# Substitutions in an antibody Fv against a Ridgeia piscesae death domain-containing protein

Target, a death domain-containing protein from Ridgeia piscesae (possibly a single domain of it): MAHAKTPTRGAASCSDVSPAREMFDNTFLIKFAQRNCLPTEQFQLAALLNMSSSTIDDITRDSKDAVIATFKILEKWVQSRRRKTNVTAMFDELATACVTIKRSDLVDFVRCGE

Starting Fv, heavy and light variable domains: VH: EVQLVESGGGLVKPGGSLKLSCTASGFTFDDYHMSWVRQTPEKRLEWVAFIYPGGTIKYYPDTVKGRFTISRDNAENTLYLQMSSLKSEDTAIYYCARFSDYTFAYWGLGTTLTVSS VL: DIQMTQSPSSLSASLGGRVTITCKASQDIRRFLAWYQHKPGKGPRLLIHYASDLQPGIPSRFSGSGSGRDYSFSISNLEPEDVATYYCLQTGDGFSFGAGTKLELK

This is the structural model for those sequences.
């Protein structure tokens, strides 16, 4: 049996294909971060994921690279939800944040992967 | 070594059109936000266009919105600025810039646009 | 939009001296502020990003500091090559340049 490849037109179809547990592994997080967030998008993303201003500032100050800073924001968010938190709910939370900051490319990545 | 080379500047009459190009080398072009920034005769720097790596998300200040279009060809490592309805206020040196390190970290030498009757 | 007020508009200083340029933002820009050197016939040169982080290859006599809305840039031990116009840029929300500071030697 070949791998289930269901390229459908709807982003919801990708989410409904039971995203793999790897959606929040380091590979997923670094690929998300590599799509680059501008400073205001990075702040907005972290705030929408319920991160405090002081935590955002600490990560940004400690990370000279925007890709690394975004990765650390996501890593801290994943840790705060613990791995037992509902993966579908985390997936929806992240996708909703990406919609709010108007990053349709990130919404597609979160829902469908690459 | 990062290099950005602008071209396509020249003399254009008011109301005219011109397309600028910027050829990039020394980095993975597809990974970076790109921008056009201009220096006016008064020596002010003004941001004029910004484009995301995928090429679909674009931003402009109100001064050029509707007249300028930024675009990119990731296969050719080239950034473009299509300018129309040009005004004398658009006279400037136009720079291609790569966004990294939270800012416009790398710039070309610029290409000059003069809008004059 | 965030307004950047850069001061002074021009400076005249002696070789070996020290100068300080300031930029004030109309809102908190969370240290997303860069300093550029610009000479005629060349592209702007990034000196400092994130308020205080020196770019590779830039001499340590260039420095930056600040937070919130208030930022400073200093050059110590001035050399002839420092004759240029200097600009700040905020990238915390959108993109806004300061008006520039022209540095000349006496």

The site on the target comprised helical residues Gln34, Arg35, Pro39, Thr40, Gln42, Phe43, Asp57, Thr60, Arg61, Ala66, Val67, Ala69 and Asp105, together with loop residues Cys37, Leu38, Lys64, Asp65 and Arg103. Antibody residues are marked heavy or light and numbered sequentially along each chain, and residues with neither label belong to the target.

All structures and binding outcomes here were computed, and none was measured. The starting Fv, which served as the first lead, could not be placed reliably on the target.

## Round 1: heavy D101W

Heavy D101W was evaluated and was predicted to bind more strongly than the starting Fv. With heavy Asp101 in CDR-H3 there had been no dependable pose, whereas the new tryptophan rested against Lys64. An indole can cover the aliphatic stretch of a lysine, which may have helped the loop settle. The variant became the current lead.

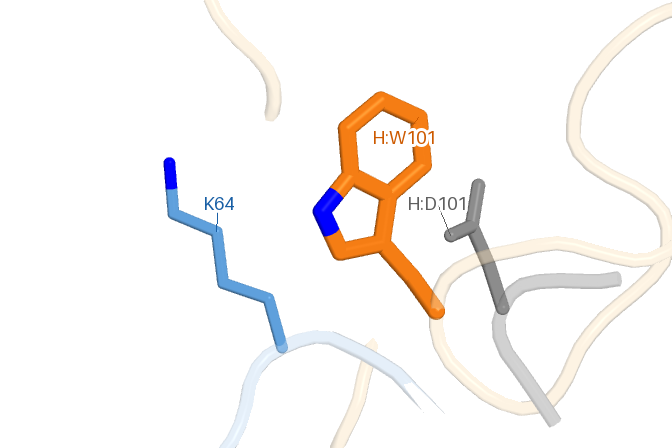
Heavy D101W near Lys64, with the old side chain gray, the new one orange and target residues blue. The close-ups each come from a single predicted structure, whose polar contacts are dashed; the description keeps to bonds found in a majority of the models.

## Round 2: heavy Y102M

Heavy Y102M appeared to impair predicted binding severely. Heavy Tyr102, in CDR-H3, had lain against Pro39, Gln42, Thr60, Asp65 and Ala66 and hydrogen-bonded to Gln42. With methionine, the Fv had no reliable placement. A flexible thioether probably could not replace either the flat ring or its hydroxyl, and the lead was unchanged.

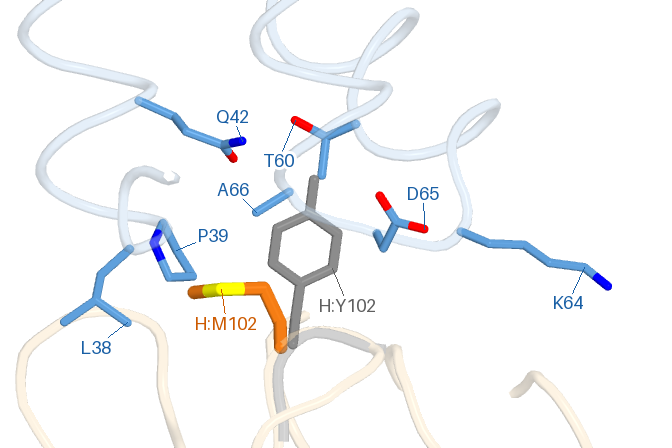
Heavy Y102M laid onto the earlier pose, with target residues including Pro39, Gln42 and Ala66.

## Round 3: heavy I57L

With heavy I57L in place, the Fv was expected to bind about as before. In CDR-H2, heavy Ile57 had touched Asp105, and leucine touched Arg103 instead. Trading one modest aliphatic contact with a charged residue for another seemed to matter little. Isoleucine stayed.

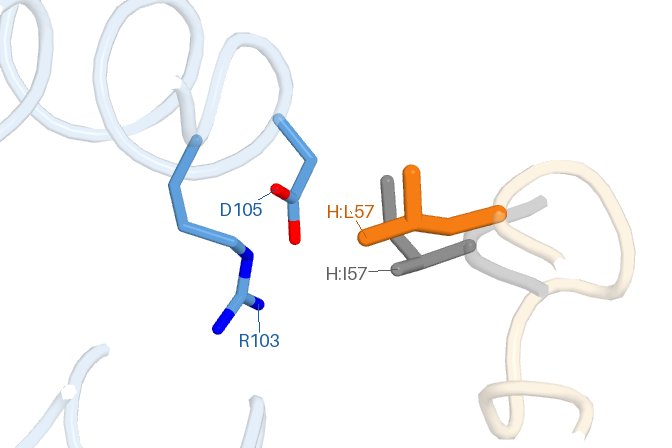
Heavy I57L beside Arg103 and Asp105.

## Round 4: heavy Y52D

On evaluation, heavy Y52D was predicted to bind far more strongly than the current lead. Heavy Tyr52, in CDR-H2, had contacted Leu38 and Arg103 and hydrogen-bonded to Glu41. The aspartate only grazed Gln34 and Arg35, but the pose shifted. Heavy His33 gained a hydrogen bond to the Gln34 backbone, heavy Ile57 reached Arg35, and heavy Tyr59 hydrogen-bonded to Arg103. Contacts were lost between heavy Tyr102 and Gln42 and between light Tyr50 and Thr60.

The benefit probably came from this repositioning, with a bulky ring removed and a negative charge brought near Arg35. The substitution was carried forward.

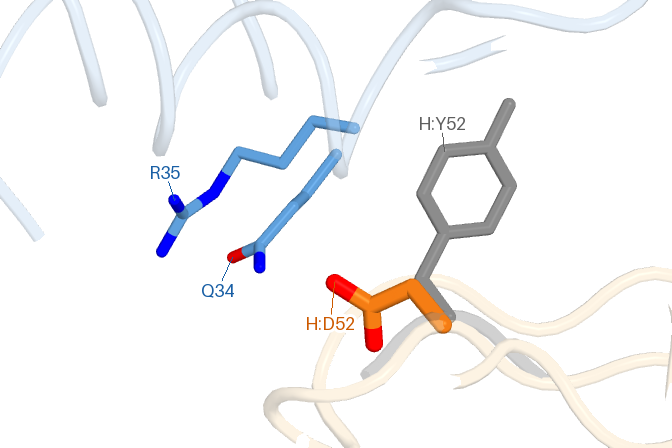
Heavy Y52D near Gln34 and Arg35, with the old binder laid onto the new pose.

## Round 5: light R30S

Light R30S appeared to weaken modelled binding sharply. Light Arg30, in CDR-L1, had leaned on Phe43 and formed a salt bridge with Asp57, and the serine variant did not dock convincingly. Serine has neither the reach nor the charge to serve an aromatic and an acidic neighbour together. Arginine was retained.

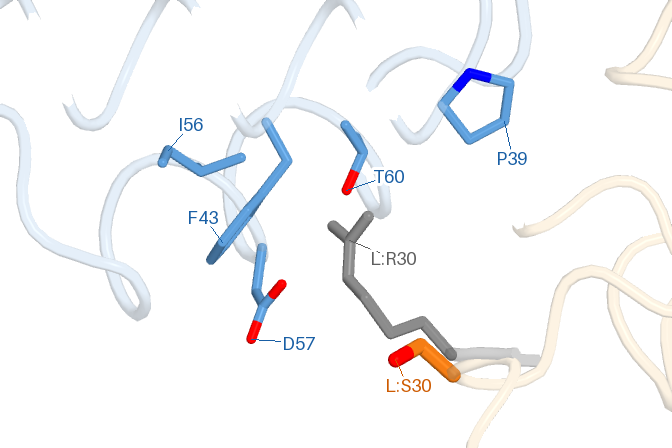
Light R30S laid onto the earlier pose, with target residues including Phe43 and Asp57.

## Round 6: light G92I

Once light G92I was introduced, the Fv was predicted to bind much more loosely. Light Gly92, in CDR-L3, had used its main chain to hydrogen-bond with Thr40, including the Thr40 backbone. Isoleucine left the pose unresolved. Such bonds need a close approach, which a bulky, branched side chain may have blocked. The variant was dropped.

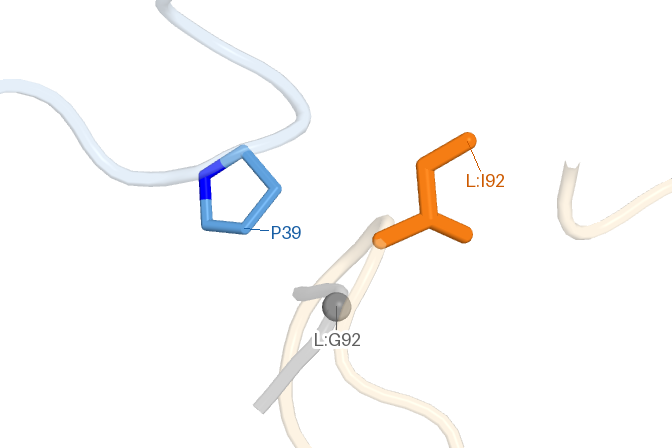
Light G92I beside Pro39.

## Round 7: heavy H33F

Heavy H33F was evaluated, and its predicted binding was far weaker than the current lead's. Heavy His33, in CDR-H1, had nestled against Gln34 and Cys37 while hydrogen-bonding to the Gln34 backbone. No trustworthy pose emerged with phenylalanine, which is larger and lacks ring nitrogens. Aromatic character alone seemed insufficient here, and histidine stayed.

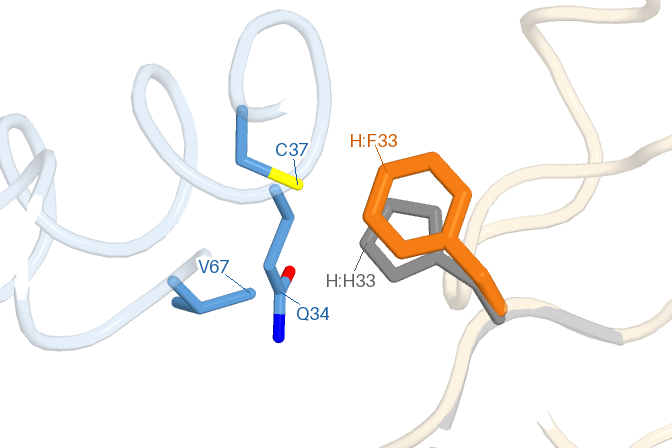
Heavy H33F laid onto the earlier pose, with Gln34, Cys37 and Val67.

## Round 8: light F32I

Light F32I appeared to reduce predicted binding greatly. Light Phe32, in CDR-L1, had sat against Pro39, while isoleucine met Thr60 instead. Heavy Phe99 and light Phe95 also lost touch with Leu38. Aromatic faces pair well with proline rings, and losing this pairing may have loosened the neighbouring hydrophobic contacts. The lead did not change.

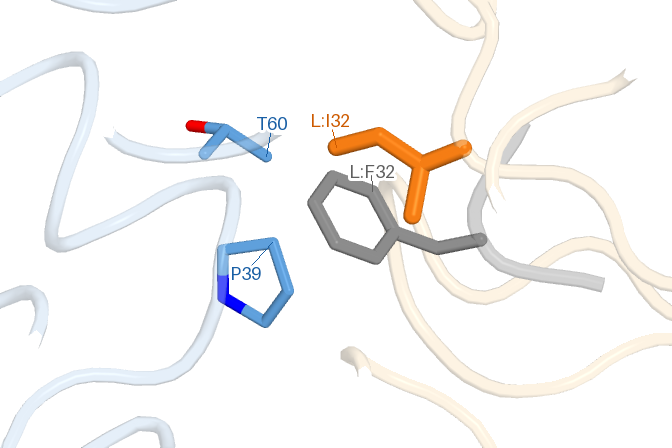
Light F32I with Pro39 and Thr60.

## Round 9: heavy Y102F

Carrying heavy Y102F, the Fv was expected to bind far more loosely. Heavy Tyr102 had by then been contacting Pro39, Lys64, Asp65 and Ala66, still with its hydrogen bond to Gln42. Phenylalanine removed only the hydroxyl, yet the complex could no longer be modelled with confidence. Together with the methionine result, this suggested that the hydrogen bond was central to the position. Tyrosine was kept.

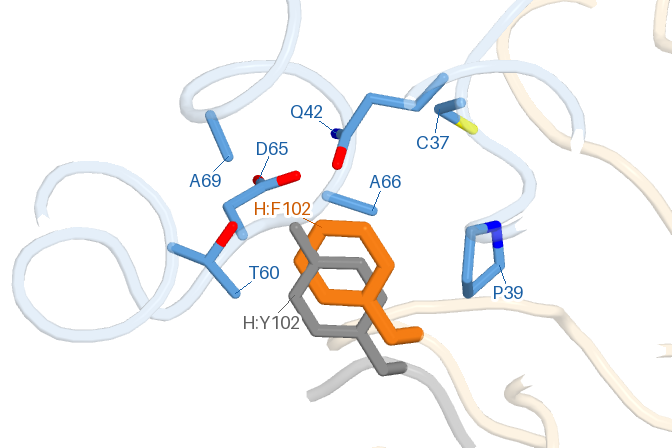
Heavy Y102F among target residues including Pro39, Gln42, Asp65 and Ala66.

## Round 10: light D53H

When evaluated, light D53H was predicted to bind much more weakly than the current lead. Light Asp53, in CDR-L2, had formed a salt bridge with Lys64, and the histidine variant found no settled position. Histidine offers a lysine no negative charge, the likely reason for the loss. Aspartate remained.

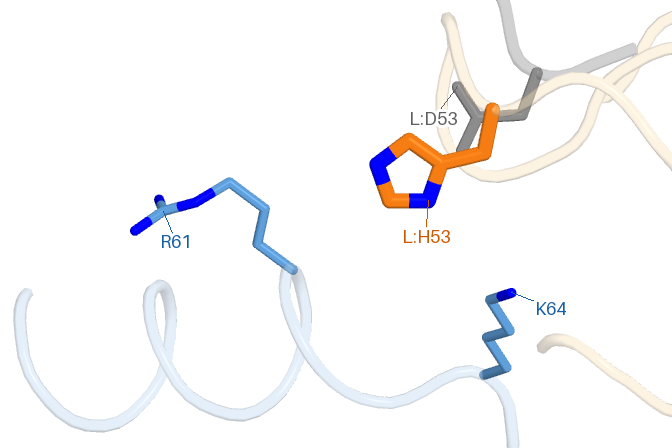
Light D53H near Arg61 and Lys64.

## Round 11: heavy I57W + heavy S100T + light G92S

Heavy I57W + heavy S100T + light G92S appeared to improve predicted binding. Heavy Ile57 had touched Arg35 and Asp105, whereas tryptophan spread across Arg35, Leu38 and Arg103, a suitable setting for a broad ring that can meet both arginines and a leucine. Heavy position 100, in CDR-H3, made no persistent target contact as serine or threonine. Light Ser92 preserved the main-chain bonds to Thr40 and added a side-chain hydrogen bond to it, so a small polar residue was accommodated where isoleucine had not been.

Elsewhere, heavy Asp52 formed a salt bridge with Arg35, heavy Thr56 hydrogen-bonded to the same arginine, and heavy Tyr102 again lay against Gln42. Heavy Tyr59 gave up hydrogen bonds to Glu41 and Arg103. No substitution was tested alone, so the gain could not be assigned to any one of them. All three entered the current lead.

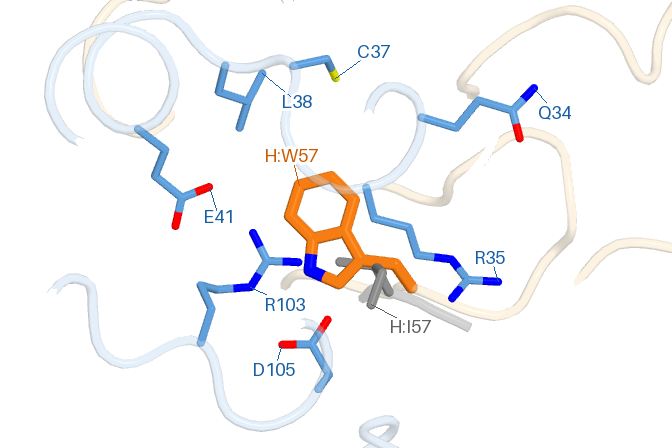
Heavy I57W with target residues including Arg35, Leu38, Arg103 and Asp105.

## Round 12: heavy G54T

After heavy G54T, the Fv was predicted to bind more loosely. Heavy Gly54, in CDR-H2, had made no lasting contact with the target. Threonine brushed Gln34 and Arg35, but the salt bridge from heavy Asp52 to Arg35 disappeared. The added side chain may have crowded the arginine or altered a turn that suited glycine. It was not adopted.

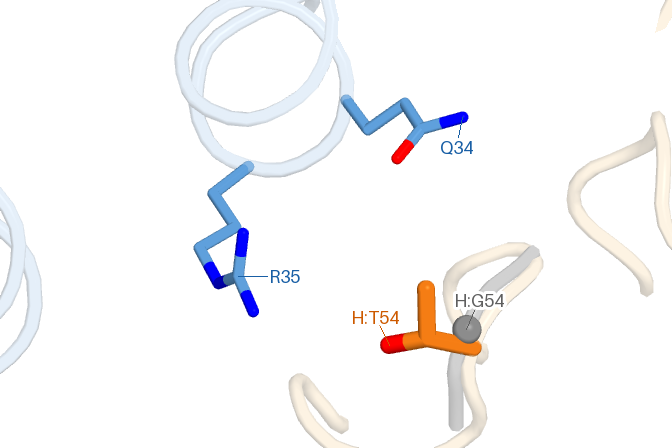
Heavy G54T near Gln34 and Arg35.

## Round 13: heavy F50H

Heavy F50H was evaluated and gave far weaker predicted binding than the current lead. Heavy Phe50, in CDR-H2, had rested on Leu38, while histidine contacted Cys37. Heavy His33 no longer lay against Gln34, and both the heavy Asp52 salt bridge and the heavy Trp57 contact with Arg35 were lost.

New contacts did not compensate: heavy Trp101 met Lys64, with a hydrogen bond between their backbones, and light Phe32 reached Thr60. A smaller, polar ring was probably a poor partner for leucine. Phenylalanine stayed.

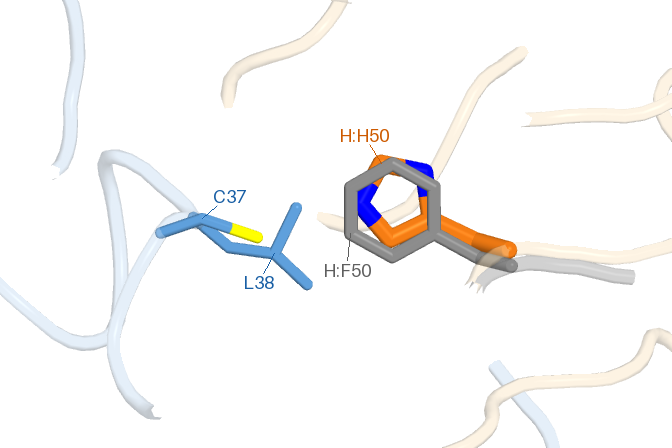
Heavy F50H with Cys37 and Leu38.

## Round 14: heavy Y102S + light Y50P + light F95R

Heavy Y102S + light Y50P + light F95R appeared to impair modelled binding severely, and no credible pose remained. Heavy Tyr102 had contacted Pro39, Gln42, Lys64, Asp65 and Ala66, and serine was probably too short to keep its hydrogen bond to Gln42. Light Tyr50, in CDR-L2, had lain against Arg61, and proline removed that aromatic surface. Light Phe95, in CDR-L3, had touched Leu38, an unpromising partner for a charged arginine. Any of these could have contributed, and the set was discarded.

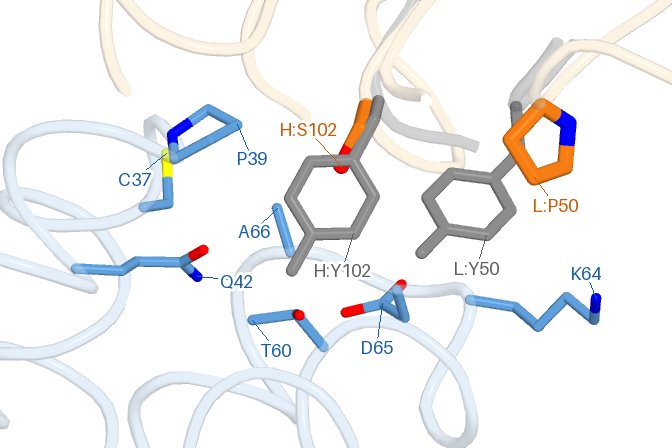
Heavy Y102S + light Y50P laid onto the earlier pose, with target residues including Pro39, Gln42, Thr60 and Lys64.

## Round 15: heavy F50H + heavy G54T + heavy F104L

With heavy F50H + heavy G54T + heavy F104L, the Fv was expected to bind much more loosely. Heavy His50 kept the Leu38 contact this time, and heavy Thr54 skimmed Arg35, which glycine had not touched steadily. Heavy position 104, in CDR-H3, had no stable target contact before or after. Heavy His33 and heavy Pro53 no longer rested against Gln34, and the heavy Asp52 salt bridge to Arg35 broke again.

The first two substitutions had each been unfavorable alone, so the result said little about heavy F104L. The lead stood.

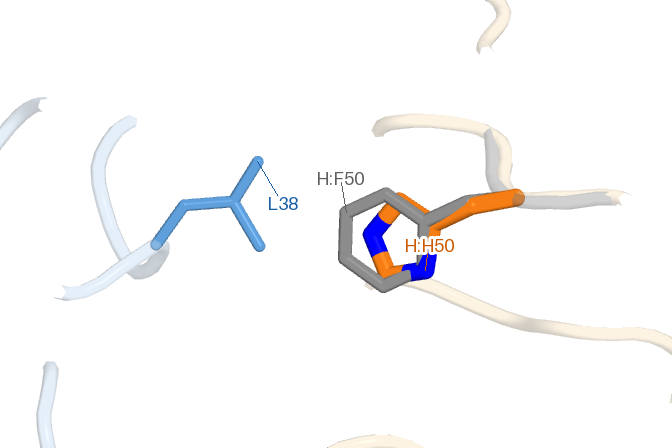
Heavy F50H beside Leu38, with the old binder laid onto the new pose.

## Round 16: heavy Y59W

Heavy Y59W, once evaluated, was predicted to bind far more weakly than the current lead. Heavy Tyr59, in CDR-H2, had contacted Leu38. Tryptophan instead met His3 near the target's N-terminus, and the pose moved. Heavy His33 traded its packing against Gln34 and Cys37 for Asn36, and heavy Phe50 left Leu38. Heavy Trp57 gained Asp105, and heavy Trp101 gained a backbone hydrogen bond with Lys64. The larger ring may not have fitted among the aromatics around Leu38, and it was not kept.

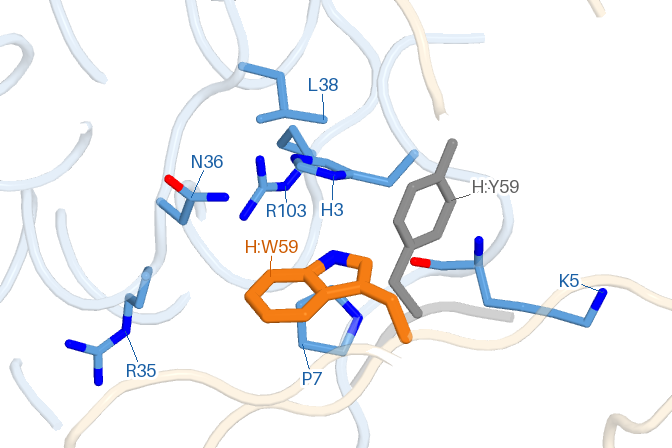
Heavy Y59W with target residues including His3, Asn36 and Leu38.

## Round 17: heavy F50Y + light R30W + light F32L

Heavy F50Y + light R30W + light F32L appeared to cut predicted binding sharply, leaving the Fv without a dependable placement. Tyrosine added a hydroxyl where heavy Phe50 had met Leu38. Tryptophan might have suited Phe43 but could not reproduce the salt bridge from light Arg30 to Asp57. Leucine removed the ring that light Phe32 had presented to Pro39. Their separate effects were unknown, and none was carried forward.

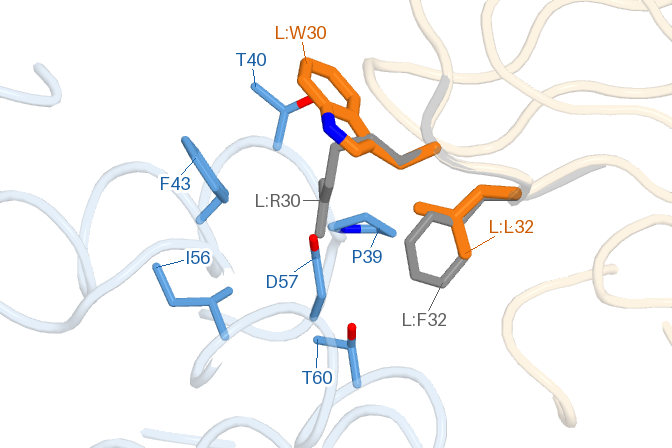
Light R30W + light F32L laid onto the earlier pose, with target residues including Pro39, Phe43 and Asp57.

## Round 18: light F32W

Once light F32W was made, the Fv was predicted to bind far more loosely. The contact of light Phe32 with Pro39 gave way to an uncertain pose, even though tryptophan is also aromatic. Taken with the isoleucine result, this suggested that the space beside Pro39 called for the size and shape of a phenyl ring. The lead was retained.

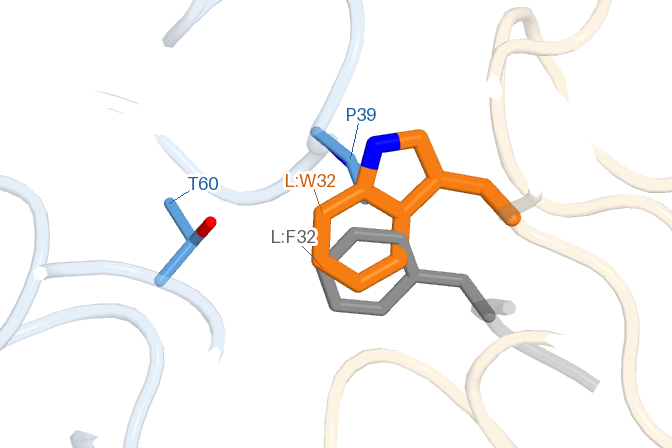
Light F32W with Pro39 and Thr60.

## The resulting design

The best design overall came from round 11 and carried heavy Y52D + heavy I57W + heavy S100T + heavy D101W + light G92S. It was predicted to bind far more strongly than the starting Fv, with moderate confidence in the modelled interface.

Final sequence: VH: EVQLVESGGGLVKPGGSLKLSCTASGFTFDDYHMSWVRQTPEKRLEWVAFIDPGGTWKYYPDTVKGRFTISRDNAENTLYLQMSSLKSEDTAIYYCARFTWYTFAYWGLGTTLTVSS VL: DIQMTQSPSSLSASLGGRVTITCKASQDIRRFLAWYQHKPGKGPRLLIHYASDLQPGIPSRFSGSGSGRDYSFSISNLEPEDVATYYCLQTSDGFSFGAGTKLELK

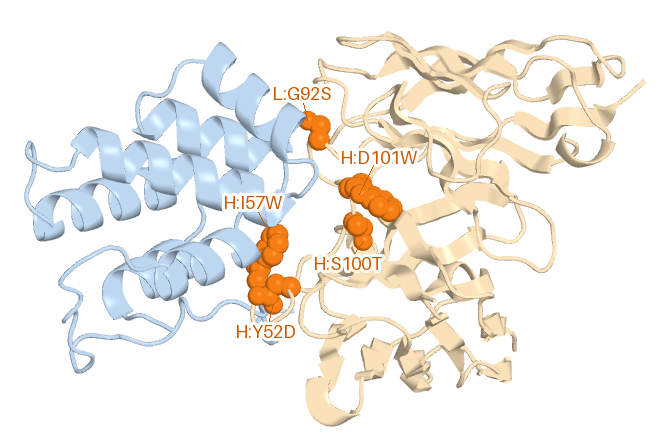
The whole final complex, with the target pale blue, the binder pale orange and side chains that differ from the start as orange spheres.

## What this target wants from a binder

The predictions favored an aromatic cluster around Leu38 and Pro39. Heavy Phe50, Trp57, Tyr59 and Phe99 and light Phe95 surrounded the leucine, while light Phe32 and heavy Tyr102 met the proline. Fit appeared to matter, since histidine at heavy 50, tryptophan at heavy 59, and isoleucine or tryptophan at light 32 all lowered predicted binding greatly.

Around that core, the models favored specific polar partners: tyrosine with its hydroxyl at heavy 102 for Gln42, histidine at heavy 33 for the Gln34 backbone, arginine at light 30 for Asp57 and Phe43, and aspartate at light 53 for Lys64. Arg35 was met by heavy Asp52 and Thr56, with glycine preferred over threonine at heavy 54. Light 92 suited a small residue, glycine or serine, that let its main chain reach Thr40. Heavy Trp101 was favored over aspartate, although it was not among the final contacts, so its role remained uncertain.

The changes to avoid, according to these predictions, were removing a salt-bridge or hydrogen-bond partner from those positions, resizing the rings at heavy 50, heavy 59 and light 32, and adding branched bulk at heavy 54 or light 92.